Researcher: The antibody Fv covers a surface of strands and loops on a DUF2283 domain-containing protein from Microbacterium, where hydrophobic and charged side chains mingle.

Target: MGDLTYDPEVDAAYATIGRPIRPGEAARQVSVALPEGISGELLLDFDRDGHLLGVEILGASGLLRPEDVRGQ

Starting Fv: VH: QVQLVQSGAEVKKPGASVKVSCKASGYTFGLYYMNWVRQAPGQGLEWMGDIRIYISLPQYDKKFQGRVTMTRDTSISTAYMELSRLRSDDTAVYYCARSMPSKDSENFFDVWGQGTTVTVSS VL: DIQMTQSPSFLSASVGDRVTITCRASQGIDNKLAWYQQKPEKAPKRLIYAADKLDSGVPSRFSGSGSGTEFTLTISSLQPEDFATYYCQQNLERPLTFGQGTKLEIK

The two are predicted to dock like this:
Amino acid sequence: MGDLTYDPEVDAAYATIGRPIRPGEAARQVSVALPEGISGELLLDFDRDGHLLGVEILGASGLLRPEDVRGQ
Amino acid sequence: QVQLVQSGAEVKKPGASVKVSCKASGYTFGLYYMNWVRQAPGQGLEWMGDIRIYISLPQYDKKFQGRVTMTRDTSISTAYMELSRLRSDDTAVYYCARSMPSKDSENFFDVWGQGTTVTVSS
Amino acid sequence: DIQMTQSPSFLSASVGDRVTITCRASQGIDNKLAWYQQKPEKAPKRLIYAADKLDSGVPSRFSGSGSGTEFTLTISSLQPEDFATYYCQQNLERPLTFGQGTKLEIK
């Protein structure tokens, strides 16, 4: 499984699929629409071949359970 | 009030390295990506790469892969671009520009630094 | 990589003219296109994002249109301060490529 890292200064988290992303791997990024009433932003990182590399989570304290961000 | 202030002009010989700084103020530095774009005299704009500040993850254009390193120091809100093994065709103005991905791309390259002239001559 | 091709490379026009600059992408980029203005010895300034959205503070004589592979920047009535070089840029995927530029000069 990948890892979740959280930066409390910017309230952003990053979840990797499997391993850390290497420089140059993340070619395309797409924002995912969230249901109405849910604040924050999800961004999906893909490599050039279309493989999902990770998820960037903005406004993470509002999107993740407190216990999932406090362990950082 | 949002500002990107770059380091001063540099003159270098072929084979040397240059490290340009870009100090940010007026916004949450870690939330944005920092991009580097260069422009040779009389030429167009050329994207070199970016770095995601809070996870320190750089992505480089293939043309510069192996010669460029993008880093940052969050304690002083400063991003860096280092270009090694300089050649005369690396003579250019180097710009930093911020971005933050969003649905409409409204935060892509909305603020630029003033530019840093790097001259490579033998 | 996504190639961006601008047309024309040079344009000579008079104050008051309507000018049109086009930008073509080598593959579909949806609306992920921005337009920049650059004056000599200055950093570029963004005019348009998301193909047709005008940045705040940019005069309404500037407009953008297009989607997919073909995009247009229009200046409806050219002013003296509009003589500059204009660039398009795609921001769908890295590398975030620019067009080669269109230099707009006084006729």

Modeller: Every structure and binding effect here comes from a prediction model, not a laboratory test. H: and L: mark the binder's heavy and light chains, target residues have no prefix, and numbering is sequential along each chain. The baseline is the best design so far.

Researcher: H:Y33 in CDR-H1 hydrogen-bonds to Q29 and E56. Would one anticipate weaker binding from H:Y33R?

Modeller: No, comparable binding is anticipated, so the baseline stays. Arginine keeps the Q29 bond and forms a salt bridge with E56, perhaps offset by H:Y54 losing its bond to the A13 backbone.

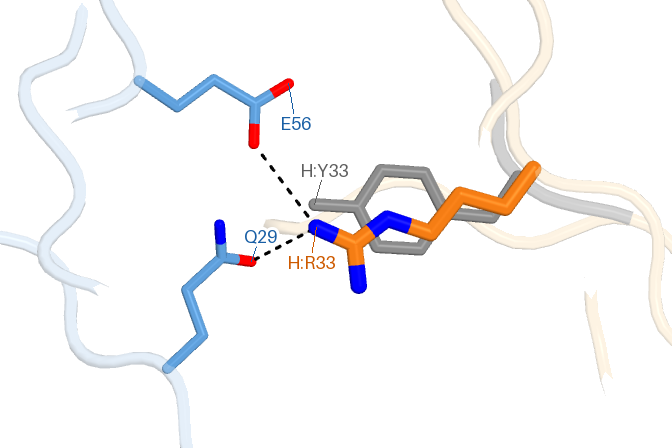
H:Y33R is shown near Q29 and E56, with the old side chain gray, the new orange and target residues blue. Only one of the repeated predictions is pictured each time, with dashes for its possible hydrogen bonds; the text follows the consensus of the predictions, so the two can differ.

Researcher: H:L57 in CDR-H2 rests against I21, while L:R94 in CDR-L3 hydrogen-bonds to A26, A27 and R48. How does predicted affinity change with H:L57M plus L:R94L?

Modeller: Predicted affinity rises, and both are carried forward. Methionine reaches Y14 as well as I21. Leucine lies against A27 and keeps only that backbone bond. This variant cannot separate their effects.

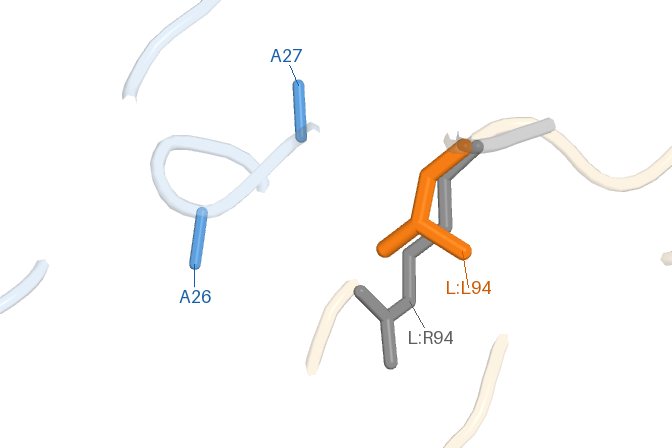
L:R94L appears beside A26 and A27.

Researcher: H:Q59 in CDR-H2 hydrogen-bonds to the backbone of G24, E25 and A26. What is the impact of H:Q59H?

Modeller: Predicted binding strength is essentially unaffected, and glutamine stays. Histidine trades those bonds for one to D45, which may compensate.

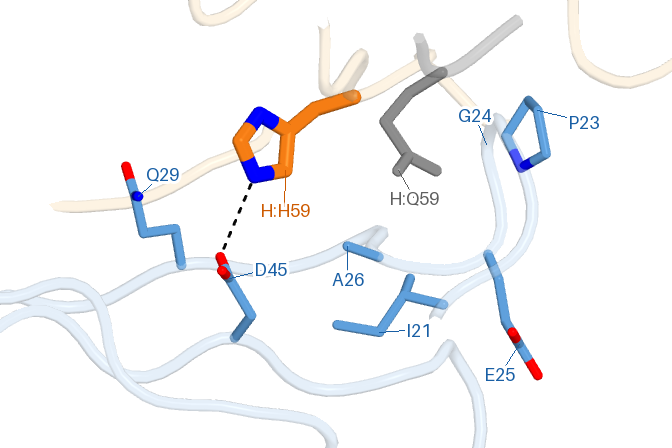
H:Q59H is shown with G24, E25, A26 and D45.

Researcher: H:Y54 in CDR-H2 contacts D7, V10 and A12, and hydrogen-bonds to E56 and the A13 backbone. Should H:Y54R bind less well?

Modeller: Yes, much weaker binding is anticipated. Arginine occupies the same patch but makes neither hydrogen bond, suggesting that tyrosine's fit matters more than a positive charge near these acids.

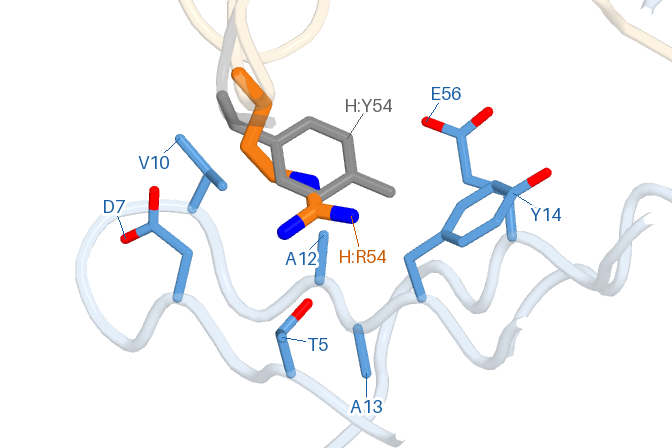
H:Y54R appears among D7, V10, A12, A13 and E56.

Researcher: H:Y33 bonds to Q29 and E56, and H:M57 touches Y14 and I21. Describe the affinity change from H:Y33A with H:M57L.

Modeller: Predicted affinity falls. Alanine makes no lasting contact and leucine loses Y14; either could be responsible.

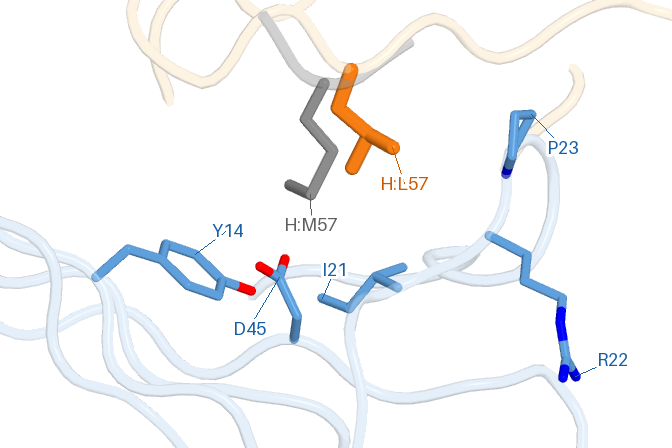
H:M57L is shown beside Y14 and I21.

Researcher: L:L94 lies against A27, bonded backbone to backbone. What does the reversion L:L94R do?

Modeller: Predicted binding strength increases, giving a new baseline. Arginine regains the A26 backbone bond, a likely reason. Only H:L57M now differs from the start, so methionine accounts for the earlier gain.

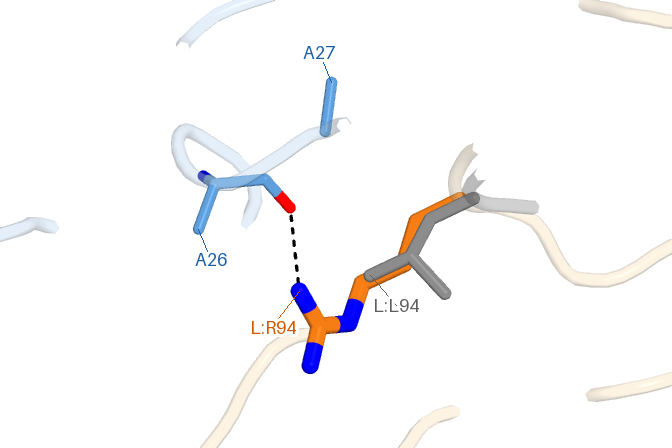
L:L94R appears with A26 and A27.

Researcher: L:L92 in CDR-L3 leans on R28. Would one expect L:L92Y to weaken binding?

Modeller: No, similar binding is expected, and leucine stays. Tyrosine adds a hydrogen bond to R28, but H:P101 loses contact with Q29, possibly cancelling the benefit.

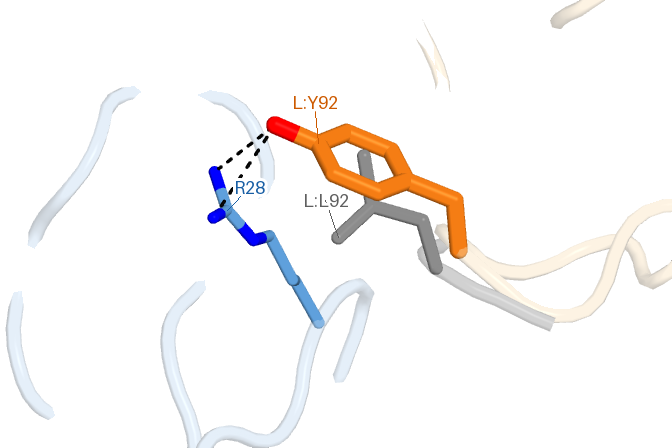
L:L92Y is shown beside R28.

Researcher: L:R94 bonds to the backbones of A26 and A27. How does affinity respond to L:R94F?

Modeller: Predicted affinity falls. Phenylalanine holds A27 but loses the A26 bond, and H:Q59 releases G24 and E25. A looser grip on this loop is the probable cause.

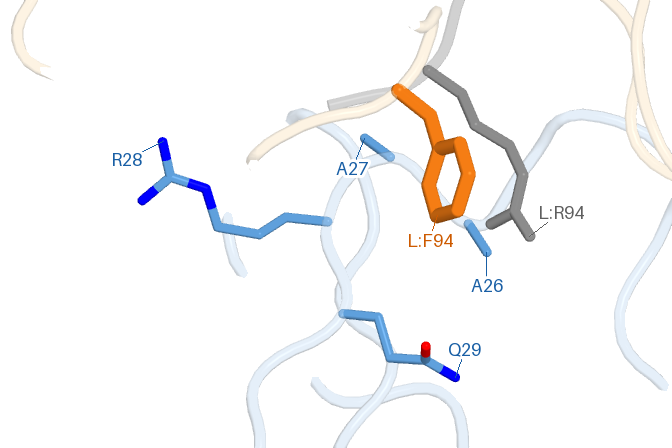
L:R94F appears alongside A26 through Q29.

Researcher: H:L31 in CDR-H1 just grazes V10 and L58. Identify the impact of H:L31D.

Modeller: Predicted binding strength decreases sharply. Aspartate still brushes V10, so contacts hardly explain the size of the drop. A carboxylate may be costly beside hydrophobic residues and the nearby acids.

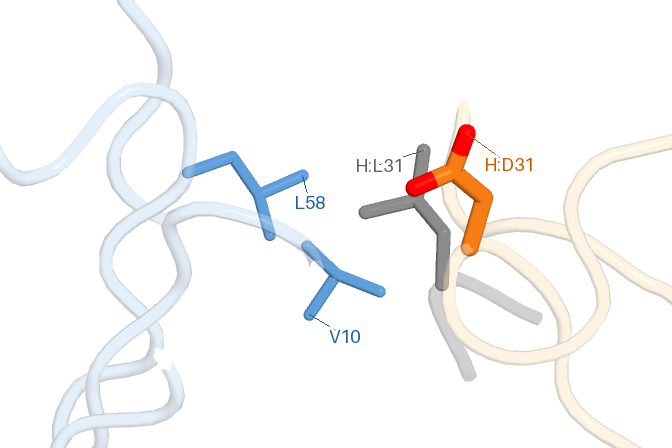
H:L31D is shown near V10 and L58.

Researcher: Neighbouring H:G30 also skims V10. Would H:G30M with H:L31G bind less well than the baseline?

Modeller: Yes, weaker binding is anticipated. Methionine settles against V10, glycine scarcely reaches it, and H:Y54 loses its packing against A13. Either the added bulk or the missing leucine could be the cause.

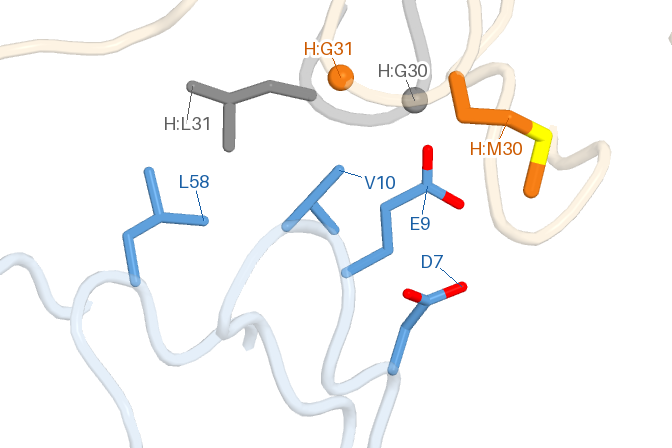
H:G30M and H:L31G appear with D7, E9, V10 and L58.

Researcher: L:E93 in CDR-L3 contacts A27 and forms a salt bridge with R28, while L:R94 holds A26 and A27. Describe the affinity change from L:E93D plus L:R94L.

Modeller: Predicted affinity falls. Both residues lose those partners and merely graze Q29. Leucine held A27 earlier, so the shorter acid may help dislodge the loop, though its effect is not isolated.

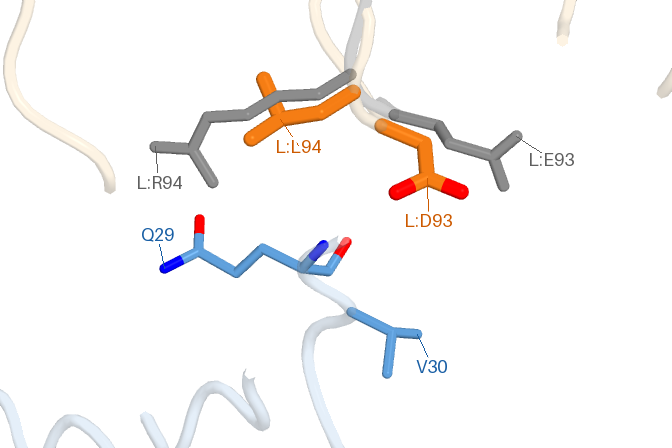
L:E93D and L:R94L are shown near Q29 and V30, with the old binder laid onto the new pose.

Researcher: H:L31 has only glancing contact with V10 and L58. What impact does H:L31I have?

Modeller: Modelled binding strength is about the same, so leucine remains. Isoleucine sits more firmly on V10 and presumably fills the same hydrophobic role.

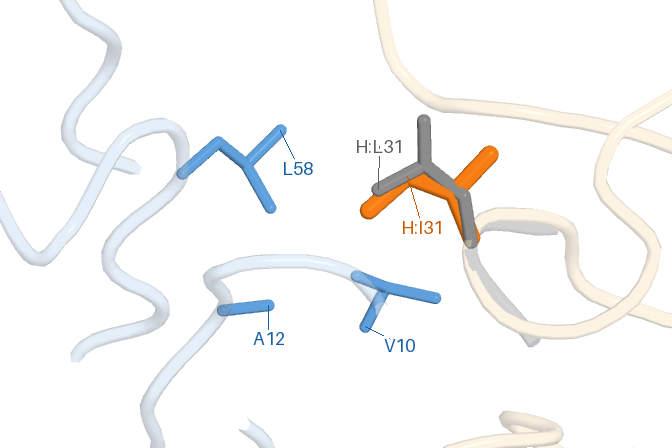
H:L31I appears with V10, A12 and L58.

Researcher: H:G30 hardly reaches V10. Would one anticipate weaker binding from H:G30L alone?

Modeller: Yes, weaker binding is anticipated, although leucine gains contact with E9 and V10. The contacts do not explain this; the loop may need glycine's small size or backbone freedom.

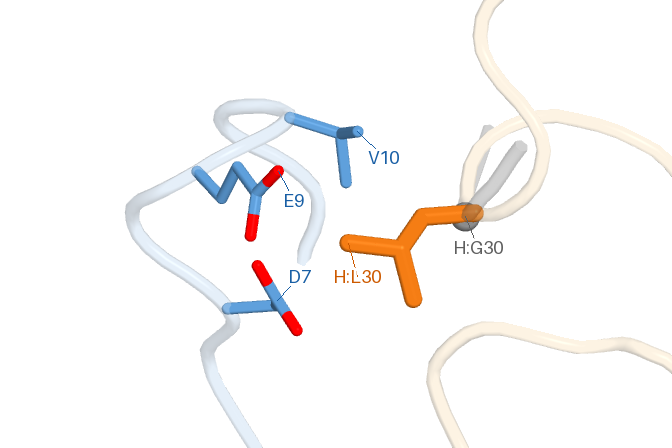
H:G30L is shown with D7, E9 and V10.

Researcher: How does affinity change when H:L31K replaces the leucine skimming V10 and L58?

Modeller: Predicted affinity falls. Lysine lies against V10, but H:Y54, H:I55 and L:L92 each lose a packing contact. With both charges disfavored and isoleucine tolerated, this position seems to prefer a hydrophobic residue.

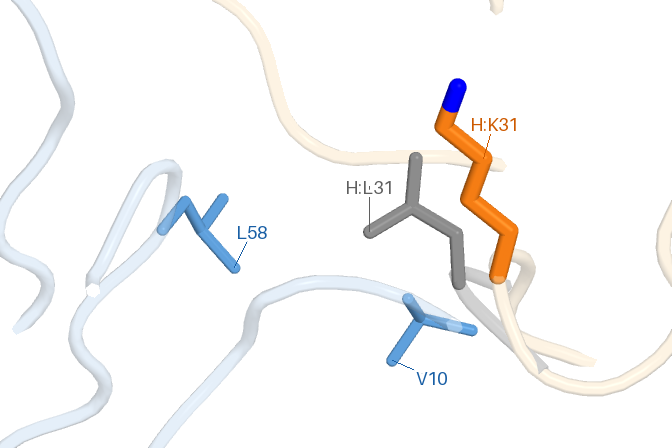
H:L31K appears beside V10 and L58.

Researcher: H:Y54 nestles among D7, V10 and A12, bonding to A13 and E56. Identify the impact of H:Y54V.

Modeller: Computed binding strength decreases greatly. Valine retains only D7 and V10, and nearby binder residues lose contacts with T5, Y14 and P23. Like arginine, it makes neither hydrogen bond, so tyrosine's ring and hydroxyl probably anchor this loop.

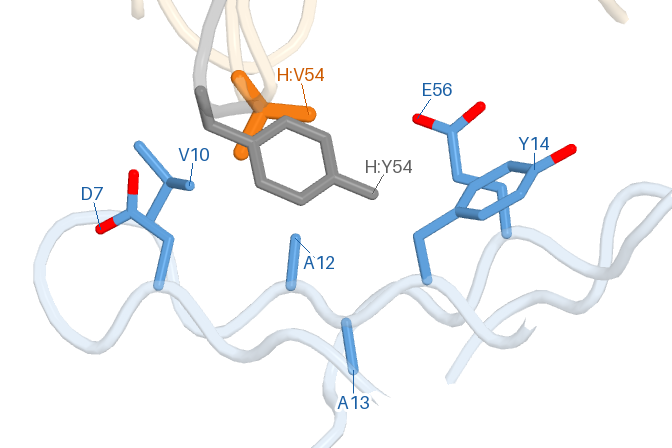
H:Y54V is shown among D7, V10, A12, A13 and E56.

Researcher: H:M100 in CDR-H3 has no persistent target contact. Should H:M100A bind less well?

Modeller: No, comparable binding is expected, and methionine stays. Alanine makes no stable contact either, suggesting that this side chain contributes little.

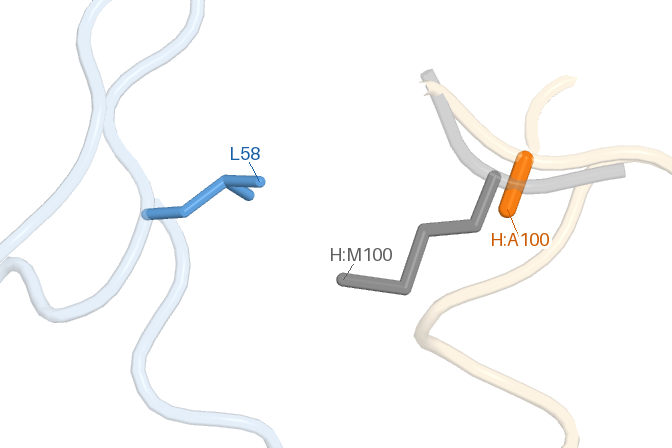
H:M100A appears with the target's L58.

Researcher: H:Y33 still bonds to Q29 and E56. Describe the affinity change from H:Y33K.

Modeller: Predicted affinity rises, and this becomes the baseline. Lysine only brushes Q29, and H:R52 loses its salt bridge with D45, so contacts do not explain the gain. Attraction to the acidic surroundings may help, but arginine brought no improvement, so charge alone seems insufficient.

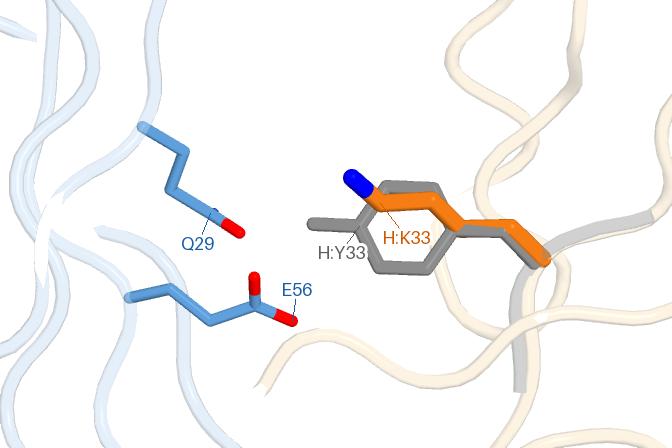
H:Y33K is shown near Q29 and E56.

Researcher: L:R94 now hydrogen-bonds to A26, A27 and R48. What is the impact of L:R94K?

Modeller: Predicted binding strength decreases. Lysine keeps the charge and the bonds to A27 and R48, yet misses the A26 backbone, as leucine and phenylalanine do. That bond probably depends on arginine's guanidinium group.

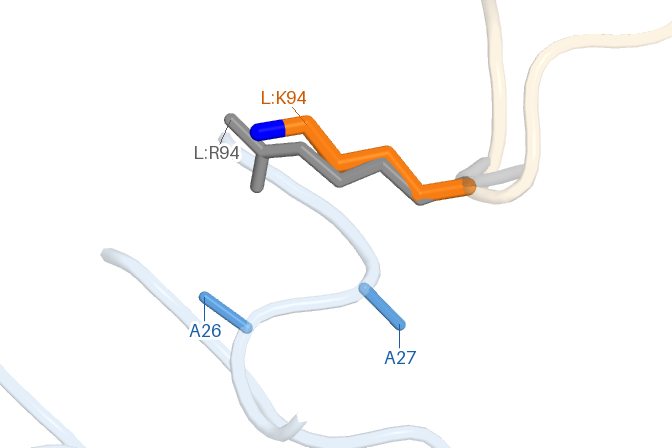
L:R94K appears beside A26 and A27.

Researcher: Which design is best overall?

Modeller: The one carrying H:L57M and H:Y33K. Its interface is modelled with confidence, and it is predicted to bind far better than the start.

Final Fv: VH: QVQLVQSGAEVKKPGASVKVSCKASGYTFGLYKMNWVRQAPGQGLEWMGDIRIYISMPQYDKKFQGRVTMTRDTSISTAYMELSRLRSDDTAVYYCARSMPSKDSENFFDVWGQGTTVTVSS VL: DIQMTQSPSFLSASVGDRVTITCRASQGIDNKLAWYQQKPEKAPKRLIYAADKLDSGVPSRFSGSGSGTEFTLTISSLQPEDFATYYCQQNLERPLTFGQGTKLEIK

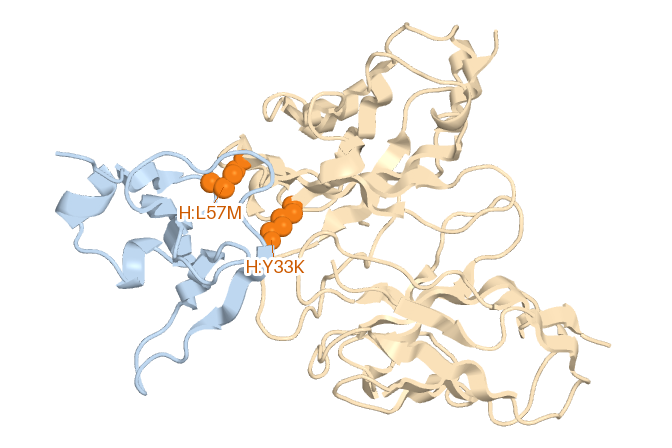
The whole complex shows the target in pale blue and the binder in pale orange, with H:K33 and H:M57 as orange spheres.

Researcher: What does this target want from a binder?

Modeller: The predictions favor an interface carried by CDR-H2 and CDR-L3. They favor tyrosine at H:54, bonding to A13 and E56, methionine at H:57, spanning Y14 and I21, and arginine at L:94, reaching the A26 backbone. Around these, H:R52 pairs with E56 and L:E93 with R28, though neither is varied alone, and H:59 accepts glutamine or histidine. In CDR-H1, they favor glycine at H:30, leucine or isoleucine at H:31, and lysine at H:33.

They disfavor charge at H:31, bulk at H:30, and replacements that give up the hydrogen bonds H:Y54 and L:R94 make to the target's backbone.